# Shaping a minibinder against a phage tail assembly chaperone

The site on this tail assembly chaperone, from an unclassified Caudoviricetes virus, posed a mixed chemical problem. Its helices presented aromatic and aliphatic side chains interspersed with acids and arginines, and a short strand offered backbone hydrogen bonds. A binder had to cover the greasy surface without stranding the polar groups around it.

Target sequence: MRKIVLGKTPKNFKRQVEVTLPDGEKTKIEISFIYRTRTELAKFFSDINAEIEDSVTGKQIESMADLTSVELDADVETLMQIMDGWNLSVDFNEANVRQFCDELPEASLDIVNNYFLGSRVLRTGN

Starting binder, 87 residues: MKKEEVEFDDGDTSALIRVEQVDENIFRATLYNDGDKELELEFNRKKKELKLRKSEGSKLSPEERFLFLRLIFHALIRFVLEYIFKR

Backbone model:
């Protein structure tokens, strides 16, 4: 039985995340998410929302590649700030996260949604 | 002109995203939460511009906005890319 100790919060926590592959098939990967307290989460969400909103408003789009890059950049920035590891066979770093988001755009959204649901840990099903 | 609706519902949080081609050059995604318009993301091909508009008096919490920003982005860009490749 795990003992509750105030003032010693974990650095991270691990979740099995169901992600959607390009063909629509689902698979599970293990994500190590950065732990944030409720007040830290509120600040984090406000800060990253402002960053993403600023990055998109009035953005000049010269090509479809630019449009795709706006979303990709936002996804990479988001994942790098909510994750600190995964069980994929490649190292966890920004370059590999960018490749992941580029190759599996549905999977990156699945991870974001999982982090959002996990941040609401007090809302139990049933 | 083309239109699409995407729904998100996790039991506690819900959103409806309506994506539409307003005219030949303008693509717009509008996110509704509980029937209220909360976010609007618009791509204008002629002006080569992407714009995000937030509803005055928005009821979205920072947590909801975090998720919904990604949803509306994904829905709009997917719609625009499909339009270009599928016509």
């Amino acid at each position: 039985m795990r003992k509750i100790v105030l003032g010693k919060t974990p650095k991270n926590f691990k979740r099995q995340v169901e992600v959607t592959l390009p063909d629509g098939e689902k698979t599970k990967i293990e994500i190590s998410f950065i732990y944030r307290t409720r007040t830290e989460l509120a600040k984090f969400f406000s800060d990253i929302n402002a960053e993403i909103e600023d990055s998109v408003t009035g953005k000049q789009i010269e090509s479809m590649a630019d449009l795709t890059s706006v979303e990709l950049d936002a996804d990479v920035e988001t994942l790098m700030q909510i994750m600190d590891g995964w069980n994929l066979s490649v190292d966890f770093n920004e370059a590999n996260v960018r490749q992941f988001c580029d190759e599996l755009p549905e999977a990156s959204l699945d991870i974001v949604n999982n982090y959002f649901l996990g941040s609401r840990v007090l809302r139990t099903g049933n | 002109m083309k239109k699409e609706e995407v729904e998100f519902d996790d039991g506690d949080t819900s959103a409806l995203i309506r994506v539409e081609q307003v005219d030949e050059n303008i693509f717009r995604a509008t996110l509704y939460n509980d029937g209220d318009k909360e976010l609007e993301l618009e791509f204008n091909r002629k002006k080569k511009e992407l714009k995000l508009r937030k509803s005055e008096g928005s009821k979205l919490s920072p947590e909801e906005r975090f998720l919904f920003l990604r949803l509306i982005f994904h829905a709009l860009i997917r719609f625009v890319l499909e339009y270009i490749f599928k016509r």

The binder met this site mainly with its helix and fifth strand. Each step introduced substitutions into the best design so far, called the parent. All structures and binding changes here came from a computational model, and none was measured.

## Step 1: L50S + F73K

Binder L50, on the fifth strand, lay against target V56 and L67 and paired its backbone with target G58 and K59. Binder F73, on the helix, covered target V56 and V70. The double substitution was predicted to diminish binding sharply and was dropped. Serine hydrogen-bonded to the target V56 backbone but lost the nonpolar contacts and the K59 pairing, while lysine retained only V56. Making this greasy patch polar from both sides was probably the cost.

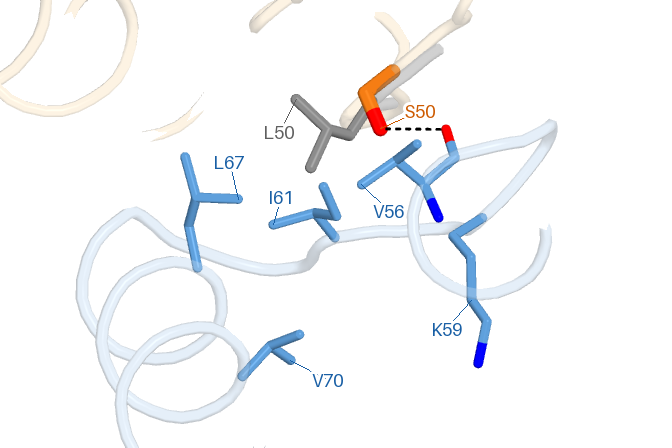
Binder L50S near target V56, I61 and L67, with the old side chain gray, the new one orange and target residues blue. Each close-up shows one of several predicted models, with close polar atoms joined by dashes; some don't hold up in repeat predictions, and the text doesn't count them.

## Step 2: P62V + R70I

Binder P62 rested on target F45, and binder R70 hydrogen-bonded to target T78 and touched V112. This variant was predicted to bind more weakly, so the parent stayed. Valine reproduced proline's contacts, but isoleucine only grazed target I52, D75, T78 and L109. Losing arginine's reach and polar tip seemed the likelier cause, though neither substitution was tried alone.

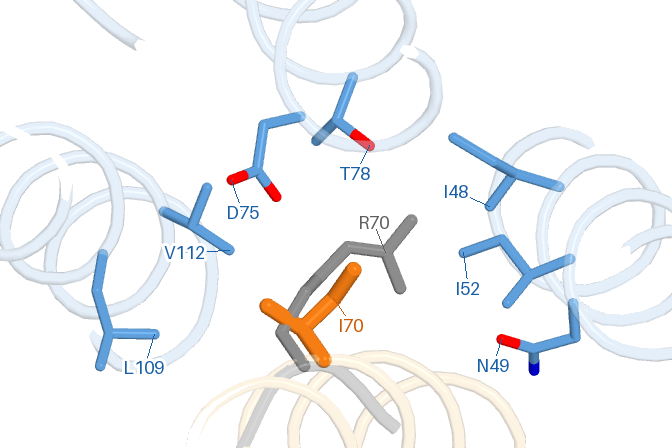
Binder R70I amid target I52, D75, T78 and L109.

## Step 3: E63D + F85Y

Binder E63 leaned on target F45 and F116, whereas binder F85 had no lasting contact. Together the substitutions were predicted to boost binding, and the variant became the parent. Aspartate kept both aromatic neighbors and added salt bridges to target R120 and R123, while tyrosine merely brushed target M64. The shorter acid may have placed its charge better, although the credit belonged to the pair.

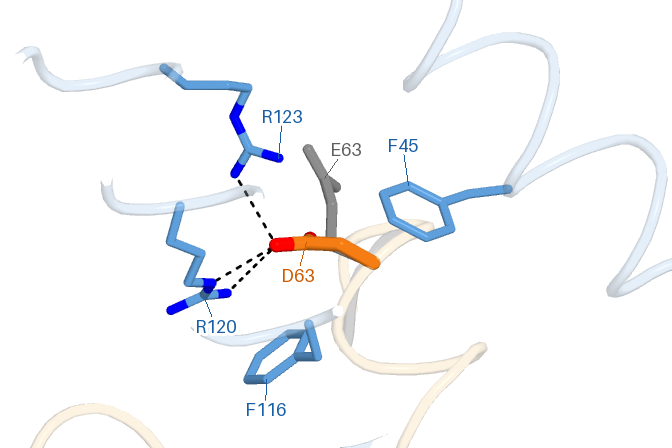
Binder E63D with target F45, F116, R120 and R123.

## Step 4: L50A + H74F

In the new parent, binder L50 touched target V56, I61 and L67, and binder H74 hydrogen-bonded to target E71 and E106. The changes were expected to hurt badly and were discarded. Alanine retained only target I61, and the backbone pairing at this position disappeared. Phenylalanine lay against target P105, E106 and L109 but could not hydrogen-bond to the acids. Either loss could have contributed.

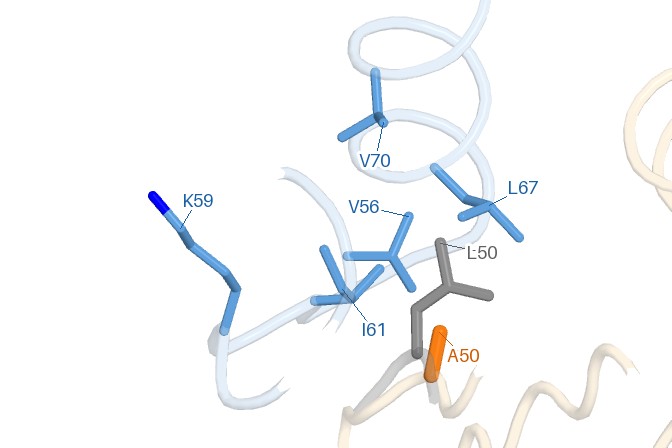
Binder L50A facing target V56, I61 and L67.

## Step 5: E64P + L69E

Binder E64 formed a salt bridge with target R120, and binder L69 lay along target N49 and E53. The variant was predicted to bind far more weakly and was set aside. The model could not place it reliably, so no new contacts could be read. On general grounds, proline might have disturbed the helix, and glutamate might have repelled target E53.

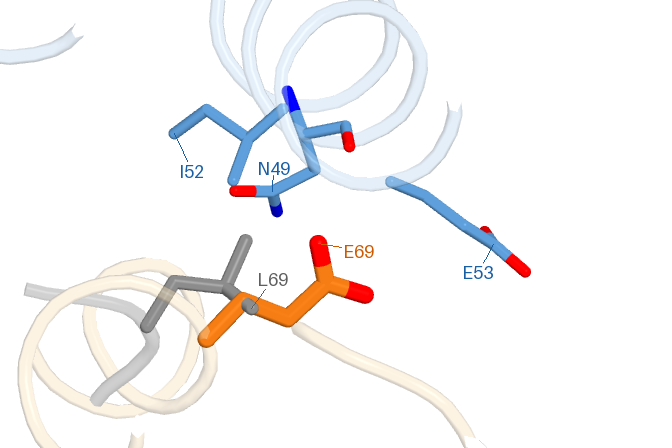
Binder L69E and target N49, I52 and E53.

## Step 6: L52E + D63S + E64D

Binder L52 touched target E53, while binder D63 paired with target R120 and R123, and binder E64 with R120. A large predicted drop in binding left the parent in place. The new glutamate sat close to the like charge of target E53, and serine gave up the arginine bridges, although binder D64 still reached R120. Poorer charge matching in both regions was a plausible explanation.

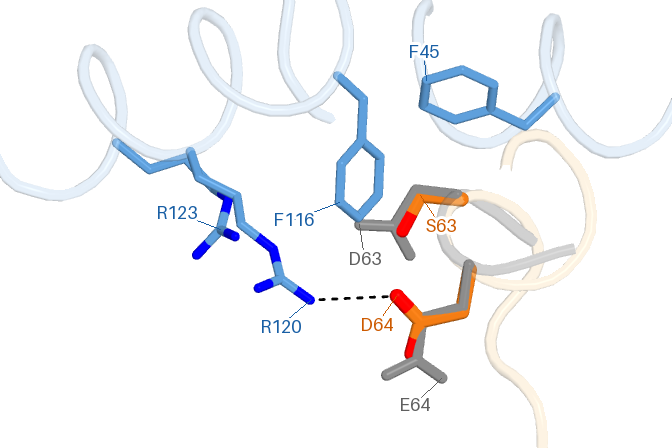
Binder D63S + E64D near target F116, R120 and R123.

## Step 7: L50A + L67Q

Binder L50 sat among target V56, I61 and L67, and the binder's own L67 lay against target N113 and F116. Replacing both was expected to hurt severely, and the parent was retained. Alanine again held only target I61. Glutamine hydrogen-bonded to target N113 but left F116, and the binder shifted on the site. The new bond apparently could not repay the lost nonpolar contact.

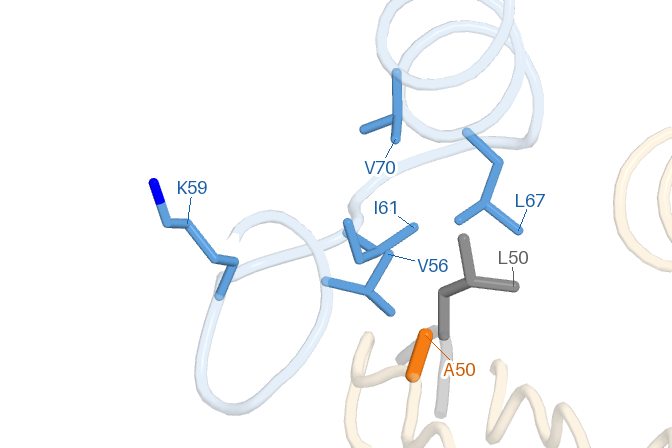
Binder L50A beside target V56, K59, I61 and L67.

## Step 8: L52M + F66L + L67F

Binder F66 nestled among target F44, F45, I48, T78, V112 and Y115. Binder L67 touched target N113 and F116, and binder L52 touched target E53. The trio was predicted to diminish binding greatly and was not kept. Methionine preserved the E53 contact, but leucine at 66 reached only I48 in the pocket, and phenylalanine at 67 lost F116. An underfilled aromatic pocket was the leading suspect.

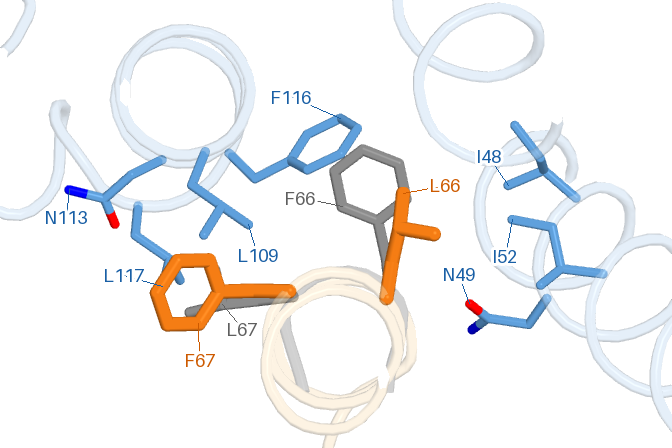
Binder F66L + L67F with target I48, N49, N113 and F116.

## Step 9: F73I

Binder F73 touched only target V56 in this parent. With isoleucine there, the design was predicted to bind more tightly and became the parent. I73 kept V56 and added target E71, while binder L41 and L52 also settled against V56. The smaller, still hydrophobic side chain probably let its neighbors close in, outweighing a lost salt bridge between binder R78 and target E106.

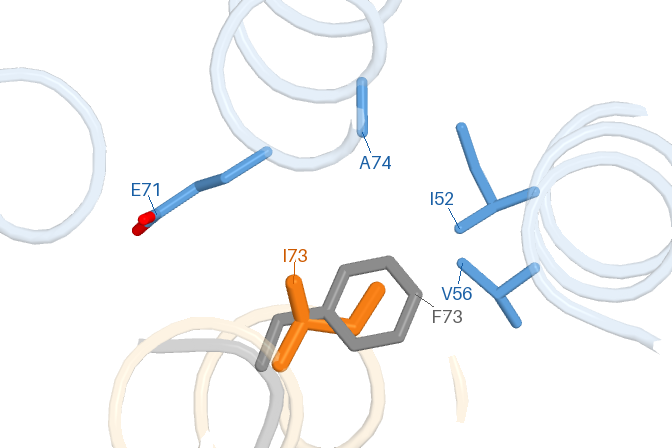
Binder F73I near target V56 and E71.

## Step 10: D10N + T13V + L52Y

In a binder loop, D10 touched target L117, and T13 touched target F116 and hydrogen-bonded to R120. Binder L52 lay against target E53 and V56. The combination was expected to help and was carried forward. Asparagine added a hydrogen bond to target N113, and valine kept F116 while giving up the R120 bond. Tyrosine preserved leucine's contacts and hydrogen-bonded to E53. Adding polar partners without sacrificing packing may explain the shared gain.

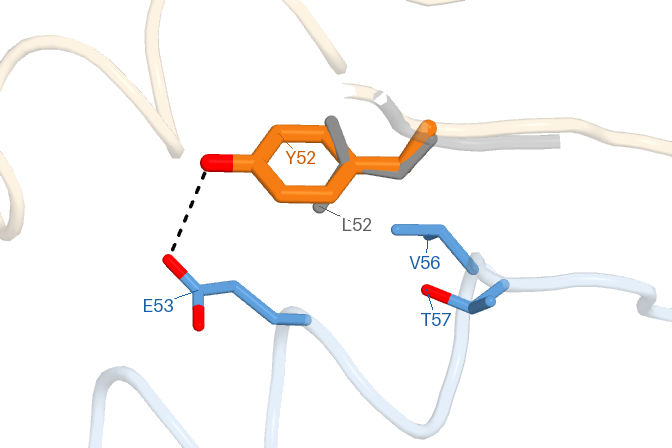
Binder L52Y with target E53, V56 and T57.

## Step 11: D12E

Binder D12, in the same loop, formed a salt bridge with target R120. Lengthening it left predicted binding about the same, and the parent stayed. Glutamate kept the bridge and also touched target L117, suggesting that either acid could serve here.

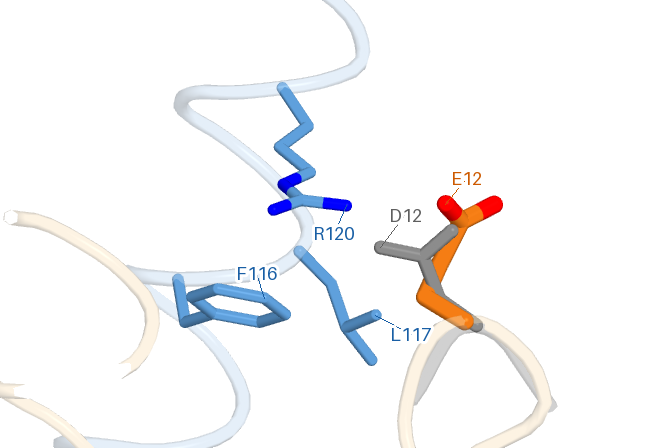
Binder D12E near target L117 and R120.

## Step 12: R70K + I77V

By now binder R70 lay against target A74 and formed a salt bridge with D75, while binder I77 touched target L67 and E71. The pair was expected neither to help nor to hurt and was not adopted. Lysine bridged target E71 and D75 and hydrogen-bonded to S108, and valine kept isoleucine's partners. Both seemed to preserve the chemistry that mattered.

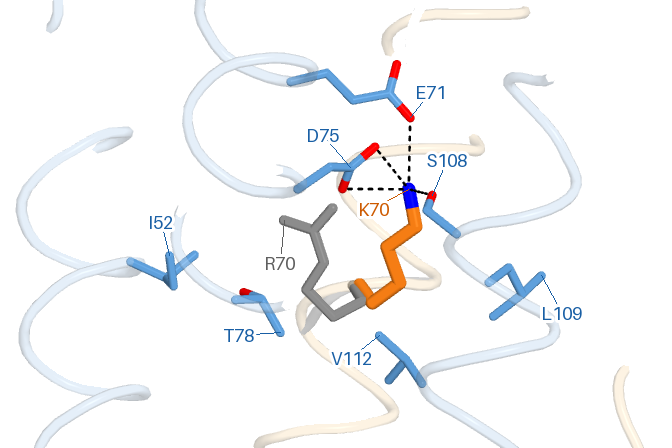
Binder R70K among target E71, D75 and S108.

## Step 13: L50T + L67Q

Binder L50 now reached target V56, K59, I61, L67 and V70, and binder L67 still touched target N113 and F116. The variant was predicted to bind much more weakly and was rejected. Threonine kept the strand pairing and hydrogen-bonded to the target V56 backbone, but its only packing partner was I61. Glutamine retained F116 alone, and binder N10 and D12 lost their target contacts. Backbone pairing apparently could not stand in for the leucines.

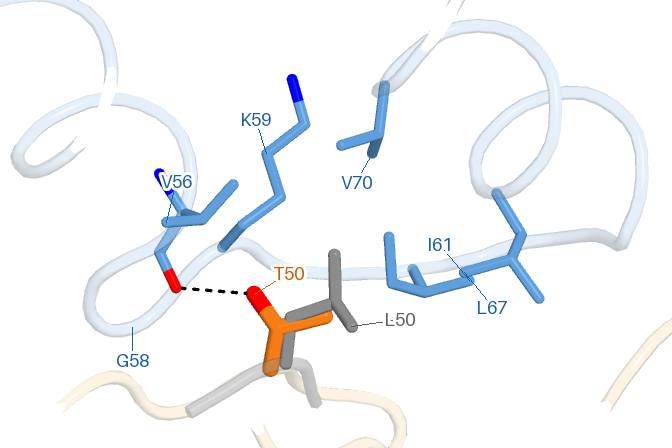
Binder L50T with target V56, G58, K59 and I61.

## Step 14: R70K

Binder R70, the partner of target A74 and D75, was next replaced on its own. Predicted binding hardly moved, so arginine remained. Lysine again bridged target E71 and D75 and reached S108, L109 and V112, while binder F66 lost target F44 and binder H74 lost target L109. These gains and losses may have canceled.

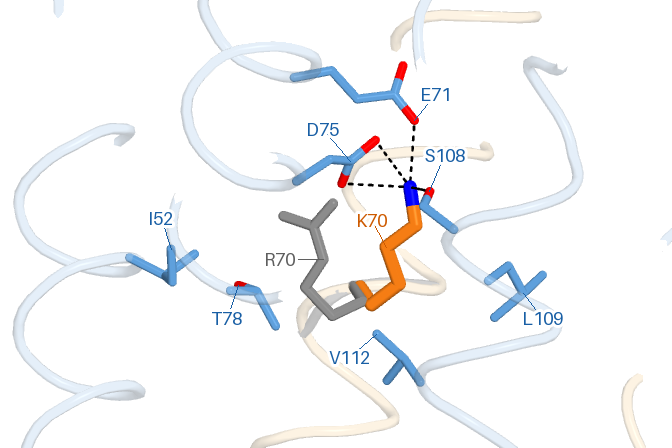
Binder R70K with target E71, D75, S108 and L109.

## Step 15: I77V

Binder I77 lay against target L67 and E71. Shortening it alone was predicted to make little difference, and the parent was kept. Valine held the same neighbors, so isoleucine's extra carbon seemed dispensable.

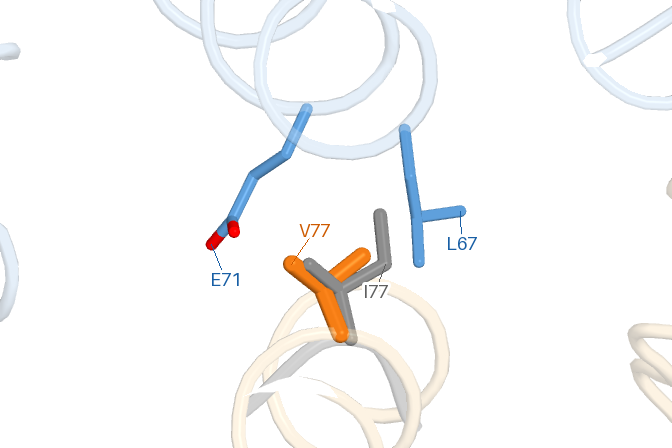
Binder I77V against target L67 and E71.

## Step 16: R65N

Binder R65 rested on target N49. The asparagine variant was predicted to bind about as tightly as the parent and did not replace it. It kept N49 and added a hydrogen bond to target E53, and the contacts did not explain why this brought no gain.

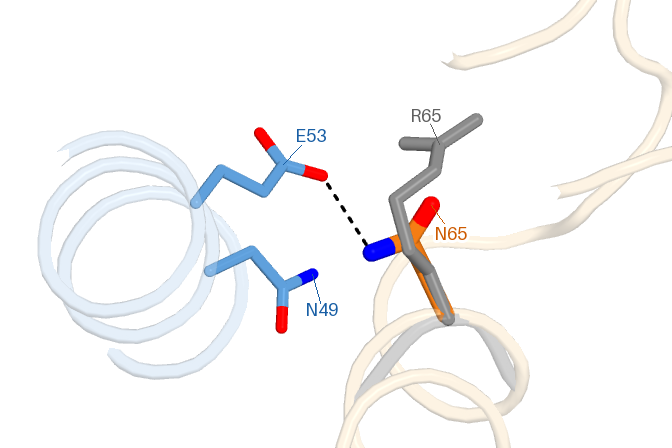
Binder R65N near target N49 and E53.

## Step 17: F66M + L67F + R78S

Binder F66 filled the aromatic pocket, binder L67 touched target N113 and F116, and binder R78 only skimmed target E106. These substitutions were predicted to diminish binding and were dropped. Methionine kept target F44, F45 and I48 but missed T78, V112 and Y115. Phenylalanine at 67 added V112, and serine made no stable contact. As with leucine earlier, incomplete pocket filling was a likely cause, though L67F accompanied both replacements.

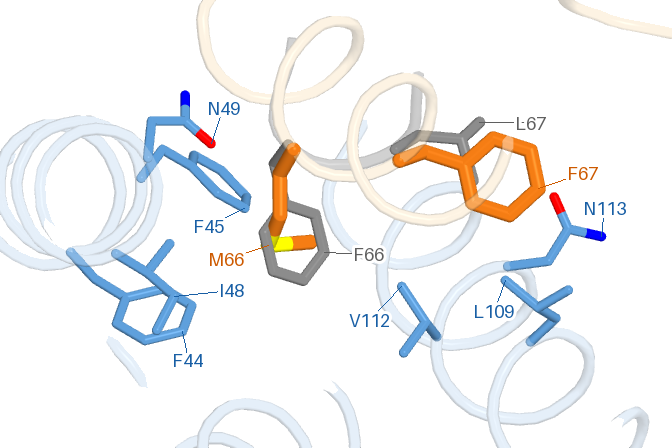
Binder F66M + L67F with target F44, F45, I48, V112 and N113.

## What this target wants from a binder

The best design came from step 10 and carried D10N + T13V + L52Y + E63D + F73I + F85Y. It was predicted to bind far more tightly than the start, with a confidently modelled interface.

Final binder: MKKEEVEFDNGDVSALIRVEQVDENIFRATLYNDGDKELELEFNRKKKELKYRKSEGSKLSPDERFLFLRLIIHALIRFVLEYIYKR

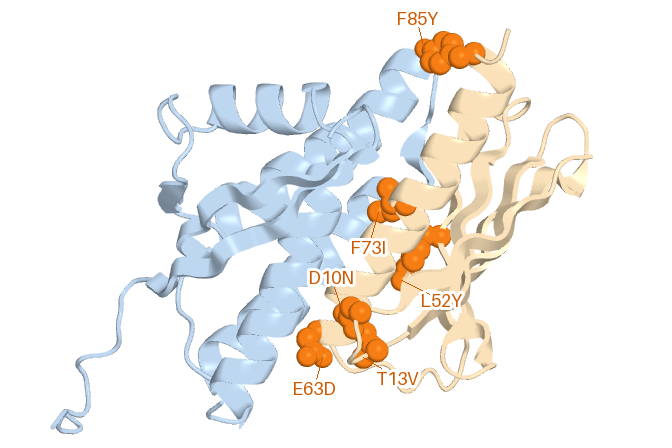
The final complex, with the target pale blue, the binder pale orange and side chains that differ from the start as orange spheres.

The predictions favored a binder built around nonpolar anchors: leucine at 50 against target V56, I61 and L67, backed by strand pairing; phenylalanine at 66 in the pocket formed by target F44, F45 and Y115; and leucine at 67 against target F116. These positions were only changed alongside others, so their individual weights remained uncertain. The clearest single preference was isoleucine over phenylalanine at binder position 73.

Around those anchors, the predictions favored matched polar groups: acids at binder positions 12, 63 and 64 facing the target's R120 and R123 patch, arginine or lysine at 70 near target D75, and histidine at 74 between target E71 and E106. Tyrosine at 52 and asparagine at 10, introduced together with valine at 13, supplied hydrogen bonds to target E53 and N113. Binder positions 65 and 77 tolerated smaller side chains. The changes to avoid, going by the predictions, were small or polar replacements for the anchors, acids beside target E53 and, more tentatively, proline at binder position 64.